# Fitting a nanobody to a DUF3509 domain

A binder at this site faced a mixed chemical problem. The surface combined strands, a helix and loops, with leucines lying among serines and charged residues. Covering nonpolar groups generally pays, but any polar group buried with them needs a new partner in place of water. The target was a DUF3509 domain-containing protein from Gammaproteobacteria, and the binder was a 125-residue nanobody.

Target sequence: MSVDLKKIAAAFPEFQLSSKSRHDGALLLQLQAADGRYVARTIPSPQLSAPPETEWLIRSIRRELAVPGMEMAMAAR

Starting nanobody: DVQLVESGGGLVQPGGSLRLSCAASGRTFSDDAMGWFRQAPGKAREFVVAIIGGTIILDAVSLEGRFTISRDNAKNTVYLQINSLRPEDTAVYYCASTENGNLDLLVRPGGYDYWGQGTLVTVSS

Backbone model:
């Protein structure tokens, strides 16, 4: 299975998804919330290698967003 | 059903620029992936660029960012801006669409459900 952008968008409805392309073909996926929260992930080009699974990527992003000290970390508790 | 019609092809000089259009009919494409492919004589159809939603752009590794895709949902049309044209860019350019959001499929012709007839771009040396 590979990255499904529609599933990622649905998992983070308060974030706006955008991307930047790197010279090596990797996709820098960016998630930006209106409250200033920001998360980014580099996804290998699907032309060059298998990308990570969508659910693994969602869990990885949620772990980063769960950093203690802010209310957005509530789901980790 | 969806129909896709490319236009804007023609003869251009090296270093020039060209904008291709792909007009879609049959339904609204605001959430679909739209892609551009090209096929030079004697070669396989090659991925160029795709736009998913309004903000995610997937570029082909080999094309060095010379190809820019944009979408006008009010006109149900996507555009391909080709800059710094080179003789190796000579090809028939195809527009394609799919409801699929999966990145592996979006870089392959087999990942797209609907195709246009193509528009020929010739870059004279």
């Amino acid at each position: 299975m590979s990255v499904d952008l529609k599933k990622i968008a649905a998992a983070f409805p308060e974030f706006q998804l955008s991307s930047k392309s790197r010279h090596d073909g990797a996709l820098l996926l960016q998630l930006q919330a209106a409250d200033g929260r920001y998360v980014a992930r580099t996804i290998p080009s699907p032309q060059l290698s298998a990308p990570p699974e969508t659910e693994w990527l969602i869990r990885s992003i949620r772990r980063e967003l769960a950093v203690p000290g802010m209310e957005m970390a509530m789901a980790a508790r | 059903d969806v129909q896709l019609v490319e236009s804007g092809g023609g003869l251009v000089q090296p270093g020039g620029s060209l904008r291709l259009s792909c007009a879609a009919s049959g339904r609204t494409f605001s959430d679909d992936a739209m892609g551009w492919f090209r096929q030079a004589p004697g070669k396989a159809r090659e991925f160029v660029v795709a736009i998913i939603g309004g903000t995610i752009i997937l570029d082909a590794v080999s094309l060095e960012g010379r190809f820019t895709i944009s979408r006008d949902n009010a006109k149900n049309t996507v555009y391909l801006q080709i800059n710094s044209l080179r003789p190796e860019d000579t090809a028939v350019y195809y527009c394609a669409s799919t409801e699929n959001g999966n990145l592996d499929l979006l870089v392959r012709p087999g990942g797209y459900d609907y195709w246009g007839q193509g528009t020929l771009v010739t870059v004279s040396s």

All structures and binding changes here were computed, not measured in the lab. Numbering runs sequentially along each chain, without an antibody scheme.

In the starting model, the binder's CDR2 loop lay against target Leu17 to Ser21, while CDR3 met Ser2 to Lys6. Each trial made substitutions in the template, the best nanobody so far.

## Trial 1

Swapped into the template together, threonine 55 to alanine, isoleucine 56 to valine and aspartate 104 to alanine were predicted to impair binding. Thr55 had hydrogen-bonded to the backbone of target Leu17, Ile56 had packed against Leu5 and Leu17 to Ser19, and Asp104 had hydrogen-bonded to Ser2. Trimming them plausibly removed both polar and nonpolar support, but the variant had no reliable pose to inspect.

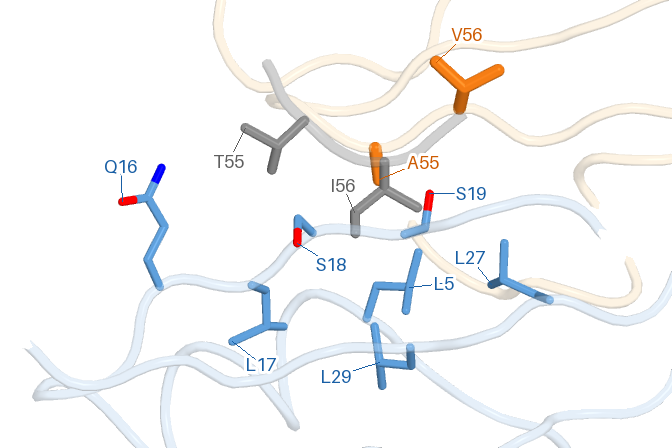
Isoleucine 56 to valine and threonine 55 to alanine, overlaid on the earlier pose near target Leu5 and Leu17, with old side chains gray, new ones orange and target residues blue. In every panel, a dashed line is a polar contact in that particular model; a bond that most other predictions lack is treated as absent in the text.

## Trial 2

For aspartate 31 to glutamine, isoleucine 56 to threonine and isoleucine 57 to phenylalanine, predicted binding moved downward. Asp31, in CDR1, had only grazed target Lys6, and Ile57 had made a backbone hydrogen bond to Ser19. Threonine may have brought an unwelcome hydroxyl toward the leucines, though the pose was too uncertain to tell.

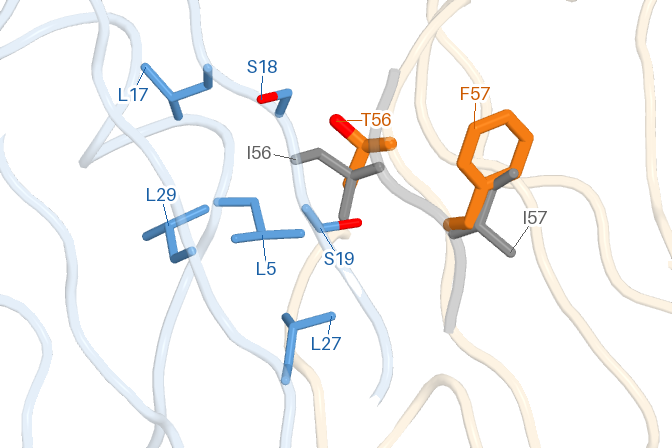
Isoleucine 56 to threonine and isoleucine 57 to phenylalanine, overlaid on the earlier pose near target Leu17 and Ser19.

## Trial 3

The predicted outcome of leucine 58 to methionine for target engagement was an improvement. Leu58 had rested on target Pro46, whereas Met58 lay against Ser19 in a shifted pose. Binder Ile57 now paired backbone to backbone with Ser19, and Ile56 reached Ala9. Thr55 traded its bond to Leu17 for one to Gln16, and Asp59 lost its earlier bond to Ser21. The flexible, unbranched methionine may have let CDR2 settle along the target strand. This variant became the template.

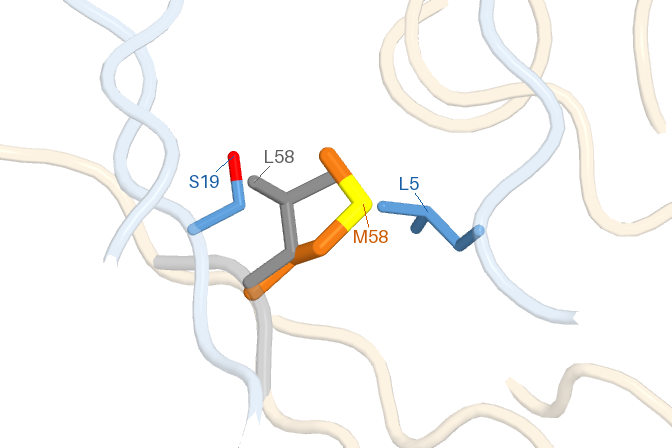
Leucine 58 to methionine near target Ser19 and Leu5, with the old binder overlaid on the new pose.

## Trial 4

Isoleucine 57 to arginine, glycine 101 to serine and aspartate 104 to glycine were predicted to impair binding severely. Ile57 and Gly101 had paired with the backbones of target Ser19 and Leu5, and Asp104 had hydrogen-bonded to Ser2 and the Val3 backbone. Both binding loops were altered at once, and no dependable pose emerged to separate the effects.

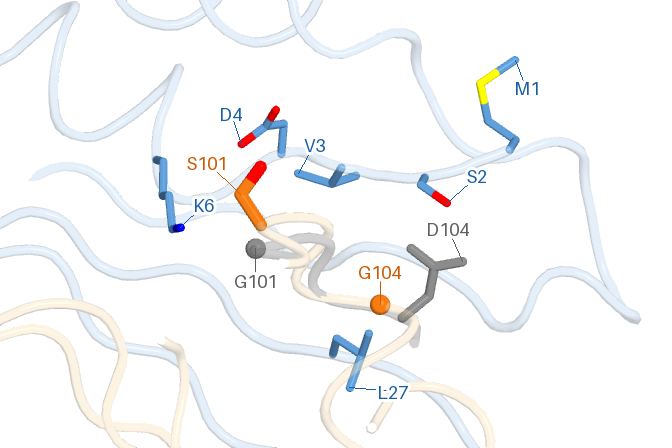
Aspartate 104 to glycine and glycine 101 to serine, overlaid on the earlier pose near target Ser2, Val3 and Lys6.

## Trial 5

With threonine 55 to leucine, leucine 105 to aspartate and leucine 106 to tyrosine, predicted binding fell steeply. Thr55 had a backbone hydrogen bond to target Gln16, while the two CDR3 leucines merely brushed Ser2 and Leu5. These modest contacts did not explain the loss, and the variant could not be placed confidently.

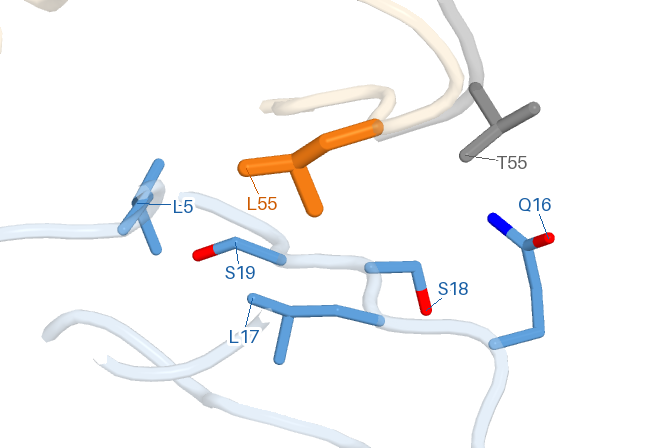
Threonine 55 to leucine, overlaid on the earlier pose near target Gln16 and Leu17.

## Trial 6

The computed outcome of aspartate 59 to tyrosine, leucine 103 to isoleucine and leucine 105 to phenylalanine was a large loss. Asp59 had paired with the backbones of target Ser19 and Ser21 and formed a salt bridge with Lys20. Leu103 had packed among Val3, Leu5 and Leu27, while Leu105 was peripheral. Neutral tyrosine could not keep the salt bridge, a possible cause that the uncertain pose left unconfirmed.

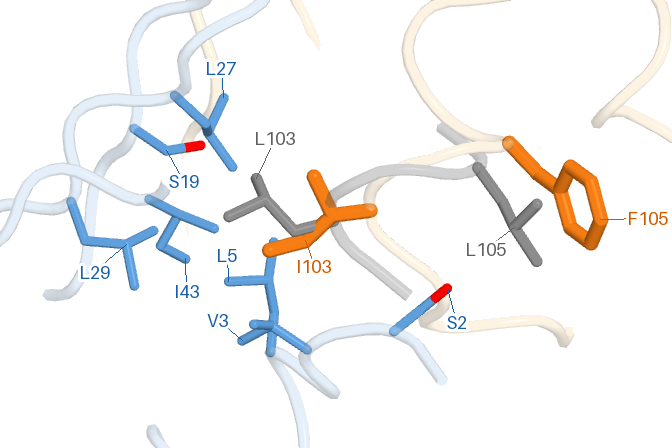
Leucine 103 to isoleucine and leucine 105 to phenylalanine near target Val3, Leu5 and Leu27.

## Trial 7

Placed in the template, isoleucine 56 to valine and isoleucine 57 to glycine were predicted to weaken binding greatly. Ile56 had covered target Leu5, Ala9 and Leu17, and Ile57 had paired with Ser19. Valine offers less surface and glycine loosens a backbone, so CDR2 may have lost its fit. No trustworthy pose was found.

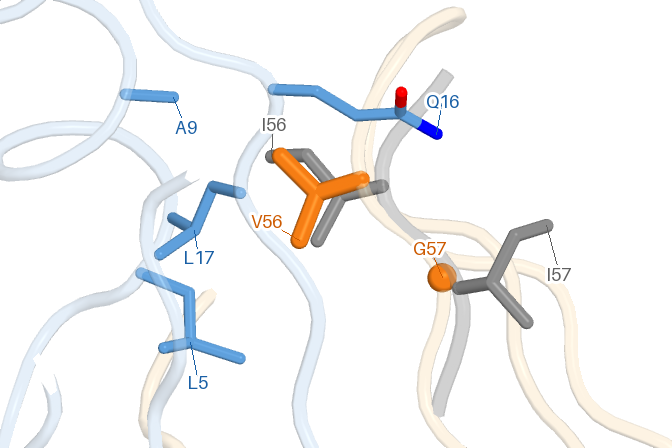
Isoleucine 56 to valine and isoleucine 57 to glycine near target Leu5, Ala9 and Leu17.

## Trial 8

For isoleucine 56 to leucine, glutamate 99 to leucine and asparagine 102 to tyrosine, the predicted direction of binding was downward. Leu56 kept target Leu5 and Leu17 but missed Ala9. Leu99 preserved the backbone bond to Lys6, and Tyr102 added Asp4 to the existing contact with Ser2. Such small differences identified no clear cause.

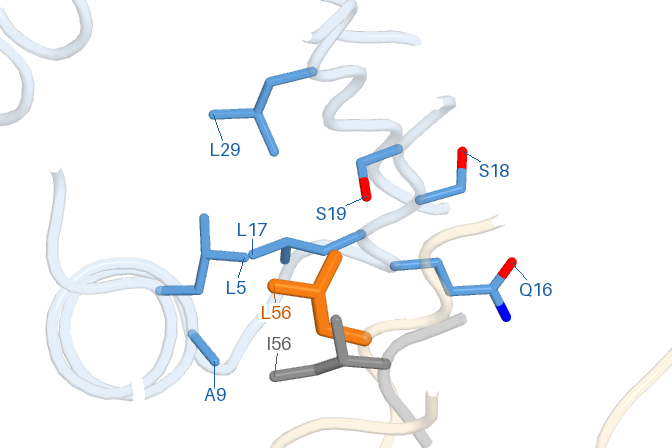
Isoleucine 56 to leucine near target Leu5, Ala9 and Leu17.

## Trial 9

The predicted outcome of threonine 55 to serine and glycine 101 to tryptophan was a large improvement. Ser55 kept the backbone bond to target Gln16 and added another hydrogen bond to that residue. Trp101 retained glycine's backbone pairing with Leu5 and also packed against Leu5 and Lys6, whose hydrocarbon stem can suit an aromatic ring. Binder Asp31 and Ile52 let go of Lys6, Ile56 left Leu5, and framework Phe47 reached Ser21. Both substitutions entered the template, their separate contributions unresolved.

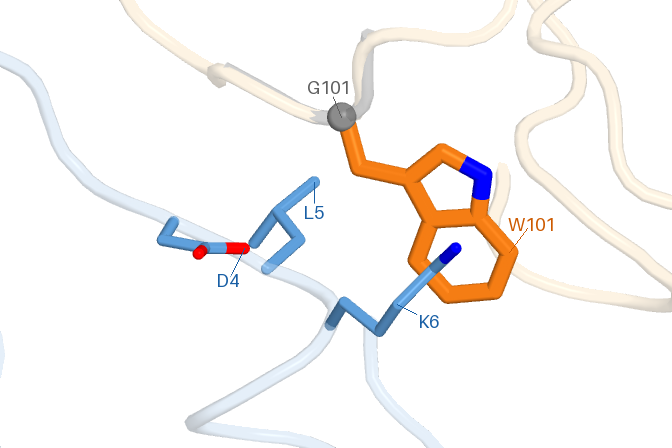
Glycine 101 to tryptophan beside target Asp4, Leu5 and Lys6.

## Trial 10

Methionine 58 to leucine, tryptophan 101 to serine and aspartate 104 to glycine were predicted to impair binding sharply. Leu58 touched target Lys20 as well as Ser19. Ser101 hydrogen-bonded to Asp4 but no longer packed on Leu5, and Gly104 lost aspartate's hold on Ser2 and Val3. The new contacts apparently could not repay those surrendered by CDR3.

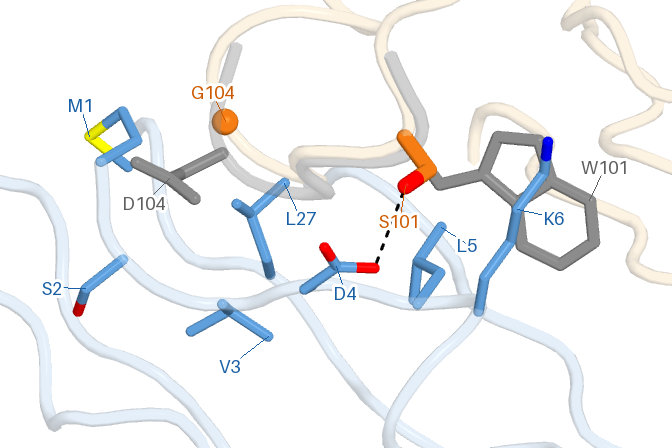
Tryptophan 101 to serine and aspartate 104 to glycine near target Ser2 to Lys6.

## Trial 11

With glutamate 99 to aspartate, asparagine 102 to alanine and arginine 108 to histidine, predicted binding moved upward. Positions 99 and 108 had no lasting target contact before or after. Ala102 gave up a hydrogen bond to target Ser2, while neighboring Leu103 gained packing against Leu29. CDR3 may have seated better, but no single substitution could be credited. All three were carried forward.

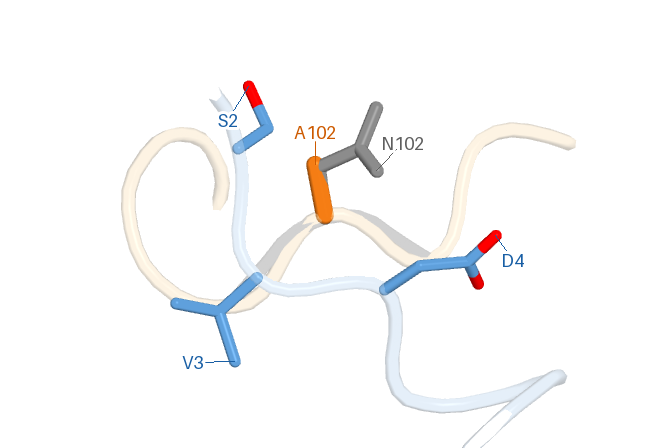
Asparagine 102 to alanine near target Ser2, Val3 and Asp4.

## Trial 12

The modelled outcome of serine 55 to proline and leucine 103 to isoleucine was a loss in binding. Pro55 kept only the backbone bond to target Gln16. Ile103 still met Val3 and Leu5 but exchanged Leu29 for Leu27 and Ile43. Either the missing hydroxyl or the differently branched side chain could have been responsible.

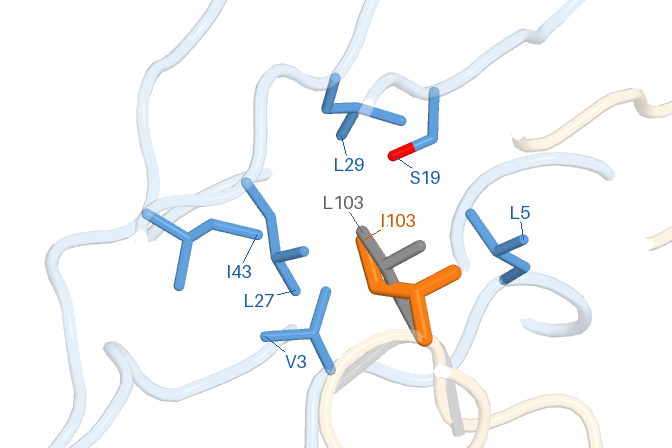
Leucine 103 to isoleucine among target Val3, Leu5, Leu27, Leu29 and Ile43.

## Trial 13

Swapped in alone, tryptophan 101 to serine was predicted to impair binding greatly. Serine kept the backbone pairing with target Leu5, touched Lys6 and hydrogen-bonded to Asp4, but the packing on Leu5 vanished. Binder Asp31 and Ile52 returned to Lys6 and Ile56 to Leu5, while Phe47 lost Ser21 and Leu103 lost Leu29. This suggested that the large ring provided cover that a small polar group could not replace.

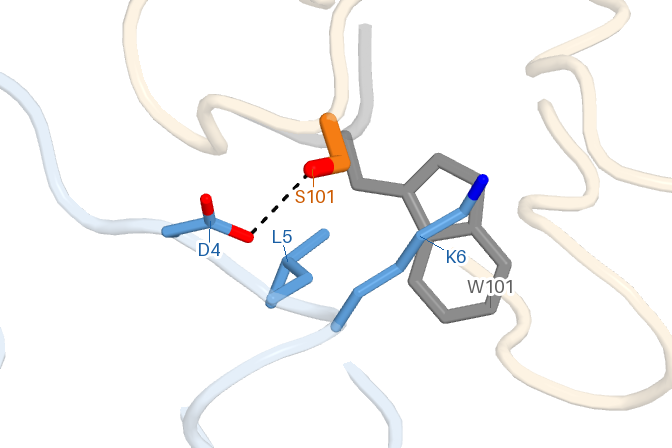
Tryptophan 101 to serine beside target Asp4, Leu5 and Lys6.

## Trial 14

For aspartate 104 to phenylalanine, predicted binding declined. The ring packed against target Leu27 and Ile43 to Pro46, and a backbone bond formed to Ser2, but the bond to the Val3 backbone disappeared. Binder Phe47, Leu103 and Val107 lost Ser21, Leu29 and Leu27, respectively. The added nonpolar contact seemed to come at the expense of a polar anchor and the surrounding fit.

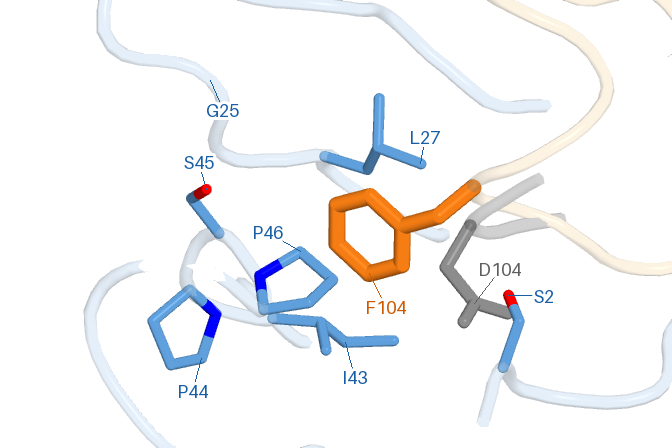
Aspartate 104 to phenylalanine near target Ser2, Leu27 and Ile43 to Pro46.

## Trial 15

The predicted outcome of isoleucine 52 to methionine in CDR2 was a loss of engagement. Both side chains packed against target Leu5. However, binder Leu103 exchanged Leu29 for Ser19, and Val107 lost Leu27. The compact isoleucine may therefore have helped to position CDR3.

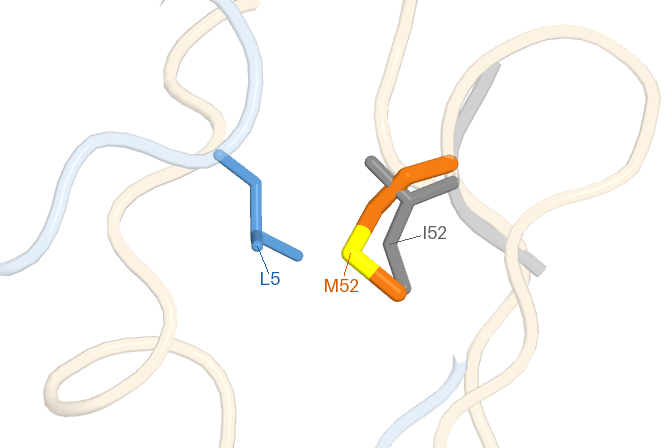
Isoleucine 52 to methionine beside target Leu5.

## Trial 16

Isoleucine 56 to leucine, alanine 102 to isoleucine and leucine 105 to asparagine were predicted to reduce binding substantially. Leu56 added target Leu5 and Ser18 to its Leu17 contact, Ile102 packed against Ser2 and Asp4, and Asn105 lost a faint touch on Ser2. Meanwhile, binder Ile52, Leu103 and Asp104 lost packing on Leu5, Leu29 and Ser2, respectively, so local gains may have unsettled the neighbors.

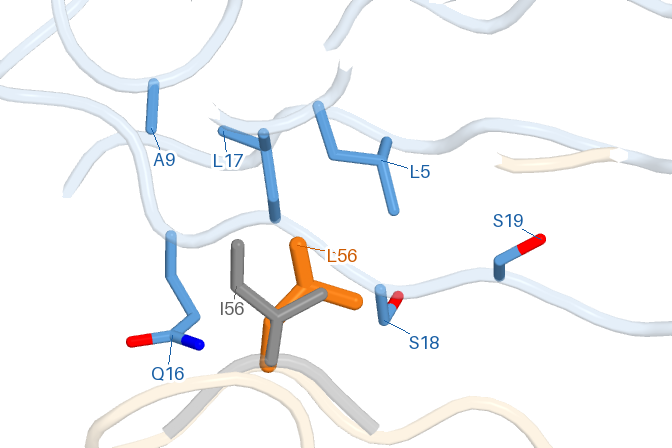
Isoleucine 56 to leucine near target Leu5, Leu17 and Ser18.

## Trial 17

With aspartate 59 to leucine and tryptophan 101 to glutamate, predicted binding dropped steeply. The pair removed the charge that had met target Lys20 and replaced the ring on Leu5 and Lys6 with a carboxylate. Any attraction to Lys6 was apparently insufficient, although no convincing pose was available.

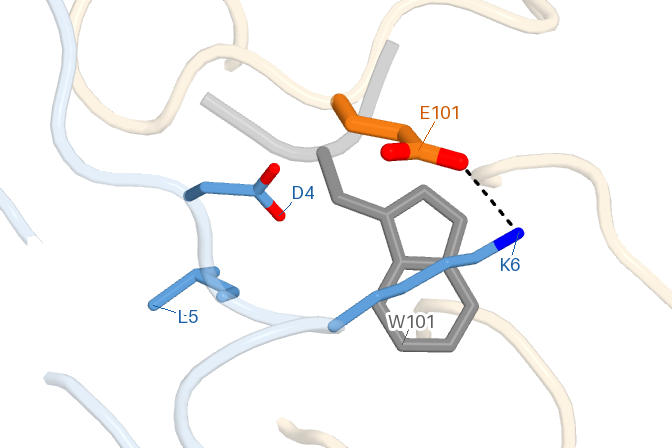
Tryptophan 101 to glutamate near target Asp4, Leu5 and Lys6.

## Trial 18

The computed outcome of serine 55 to threonine and tryptophan 101 to serine was a loss in binding. Thr55 kept only the backbone bond to target Gln16, and Ser101 again gained Asp4 while giving up packing on Leu5. The loss was milder than with Ser101 alone, which argued against any strong need for serine at position 55.

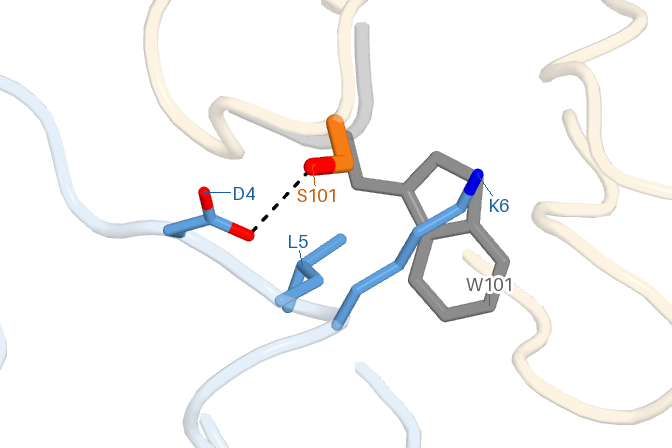
Tryptophan 101 to serine near target Asp4, Leu5 and Lys6.

## Trial 19

Swapped into the template, valine 107 to leucine was predicted to impair binding severely. Leucine kept the contact with target Leu27 and reached Ser21, which binder Phe47 no longer touched, while Leu103 picked up Ser19. The longer side chain may have crowded Phe47, although the contacts hardly explained so large a loss.

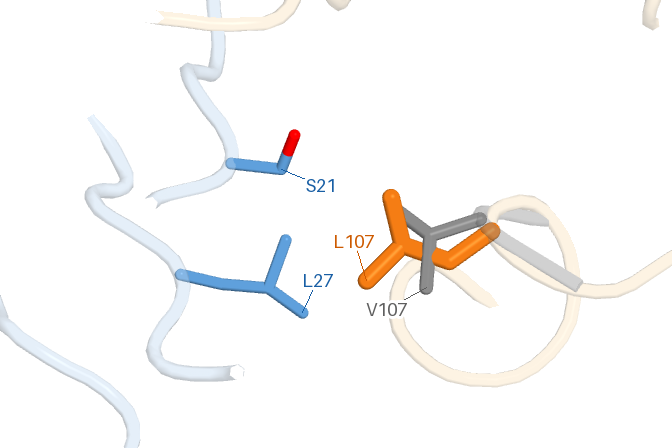
Valine 107 to leucine beside target Ser21 and Leu27.

## What the predictions favored

The best design was the template from trial 11, carrying Ser55, Met58, Asp99, Trp101, Ala102 and His108. It had a confidently modelled interface and was predicted to bind far better than the start.

Final nanobody: DVQLVESGGGLVQPGGSLRLSCAASGRTFSDDAMGWFRQAPGKAREFVVAIIGGSIIMDAVSLEGRFTISRDNAKNTVYLQINSLRPEDTAVYYCASTDNWALDLLVHPGGYDYWGQGTLVTVSS

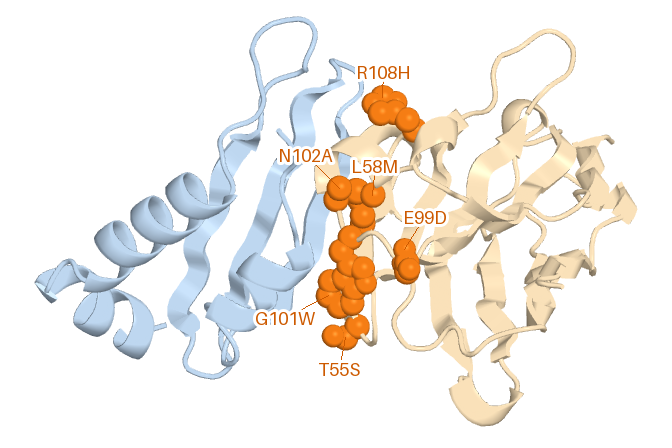
The final complex, with the target pale blue, the binder pale orange and side chains that differ from the start shown as orange spheres.

The predictions favored a binder that paired with two stretches of target backbone. Binder Ile57, Asp59 and Val61 ran along target Ser19 to Ser21, while Trp101 and Leu103 paired with Leu5 and Val3.

Among side chains, single substitutions gave the clearest evidence. They favored a large aromatic at binder position 101 over target Leu5 and Lys6, flexible methionine at 58 against Ser19, and aspartate at 104 near Ser2 and Val3. Compact, branched residues suited position 52 against Leu5 and position 107 against Leu27. Support for Ile56 on target Leu17, Leu103 among Val3, Leu5 and Leu29, and an acid at 59 facing Lys20 was weaker, because these were changed only in combination.

The predictions argued against stripping side chains from CDR2, replacing the ring at 101 with a polar group, or adding bulk at 104 and 107. New contacts at one position often came with lost contacts nearby, so the models favored side chains that filled their own space and left their neighbors seated.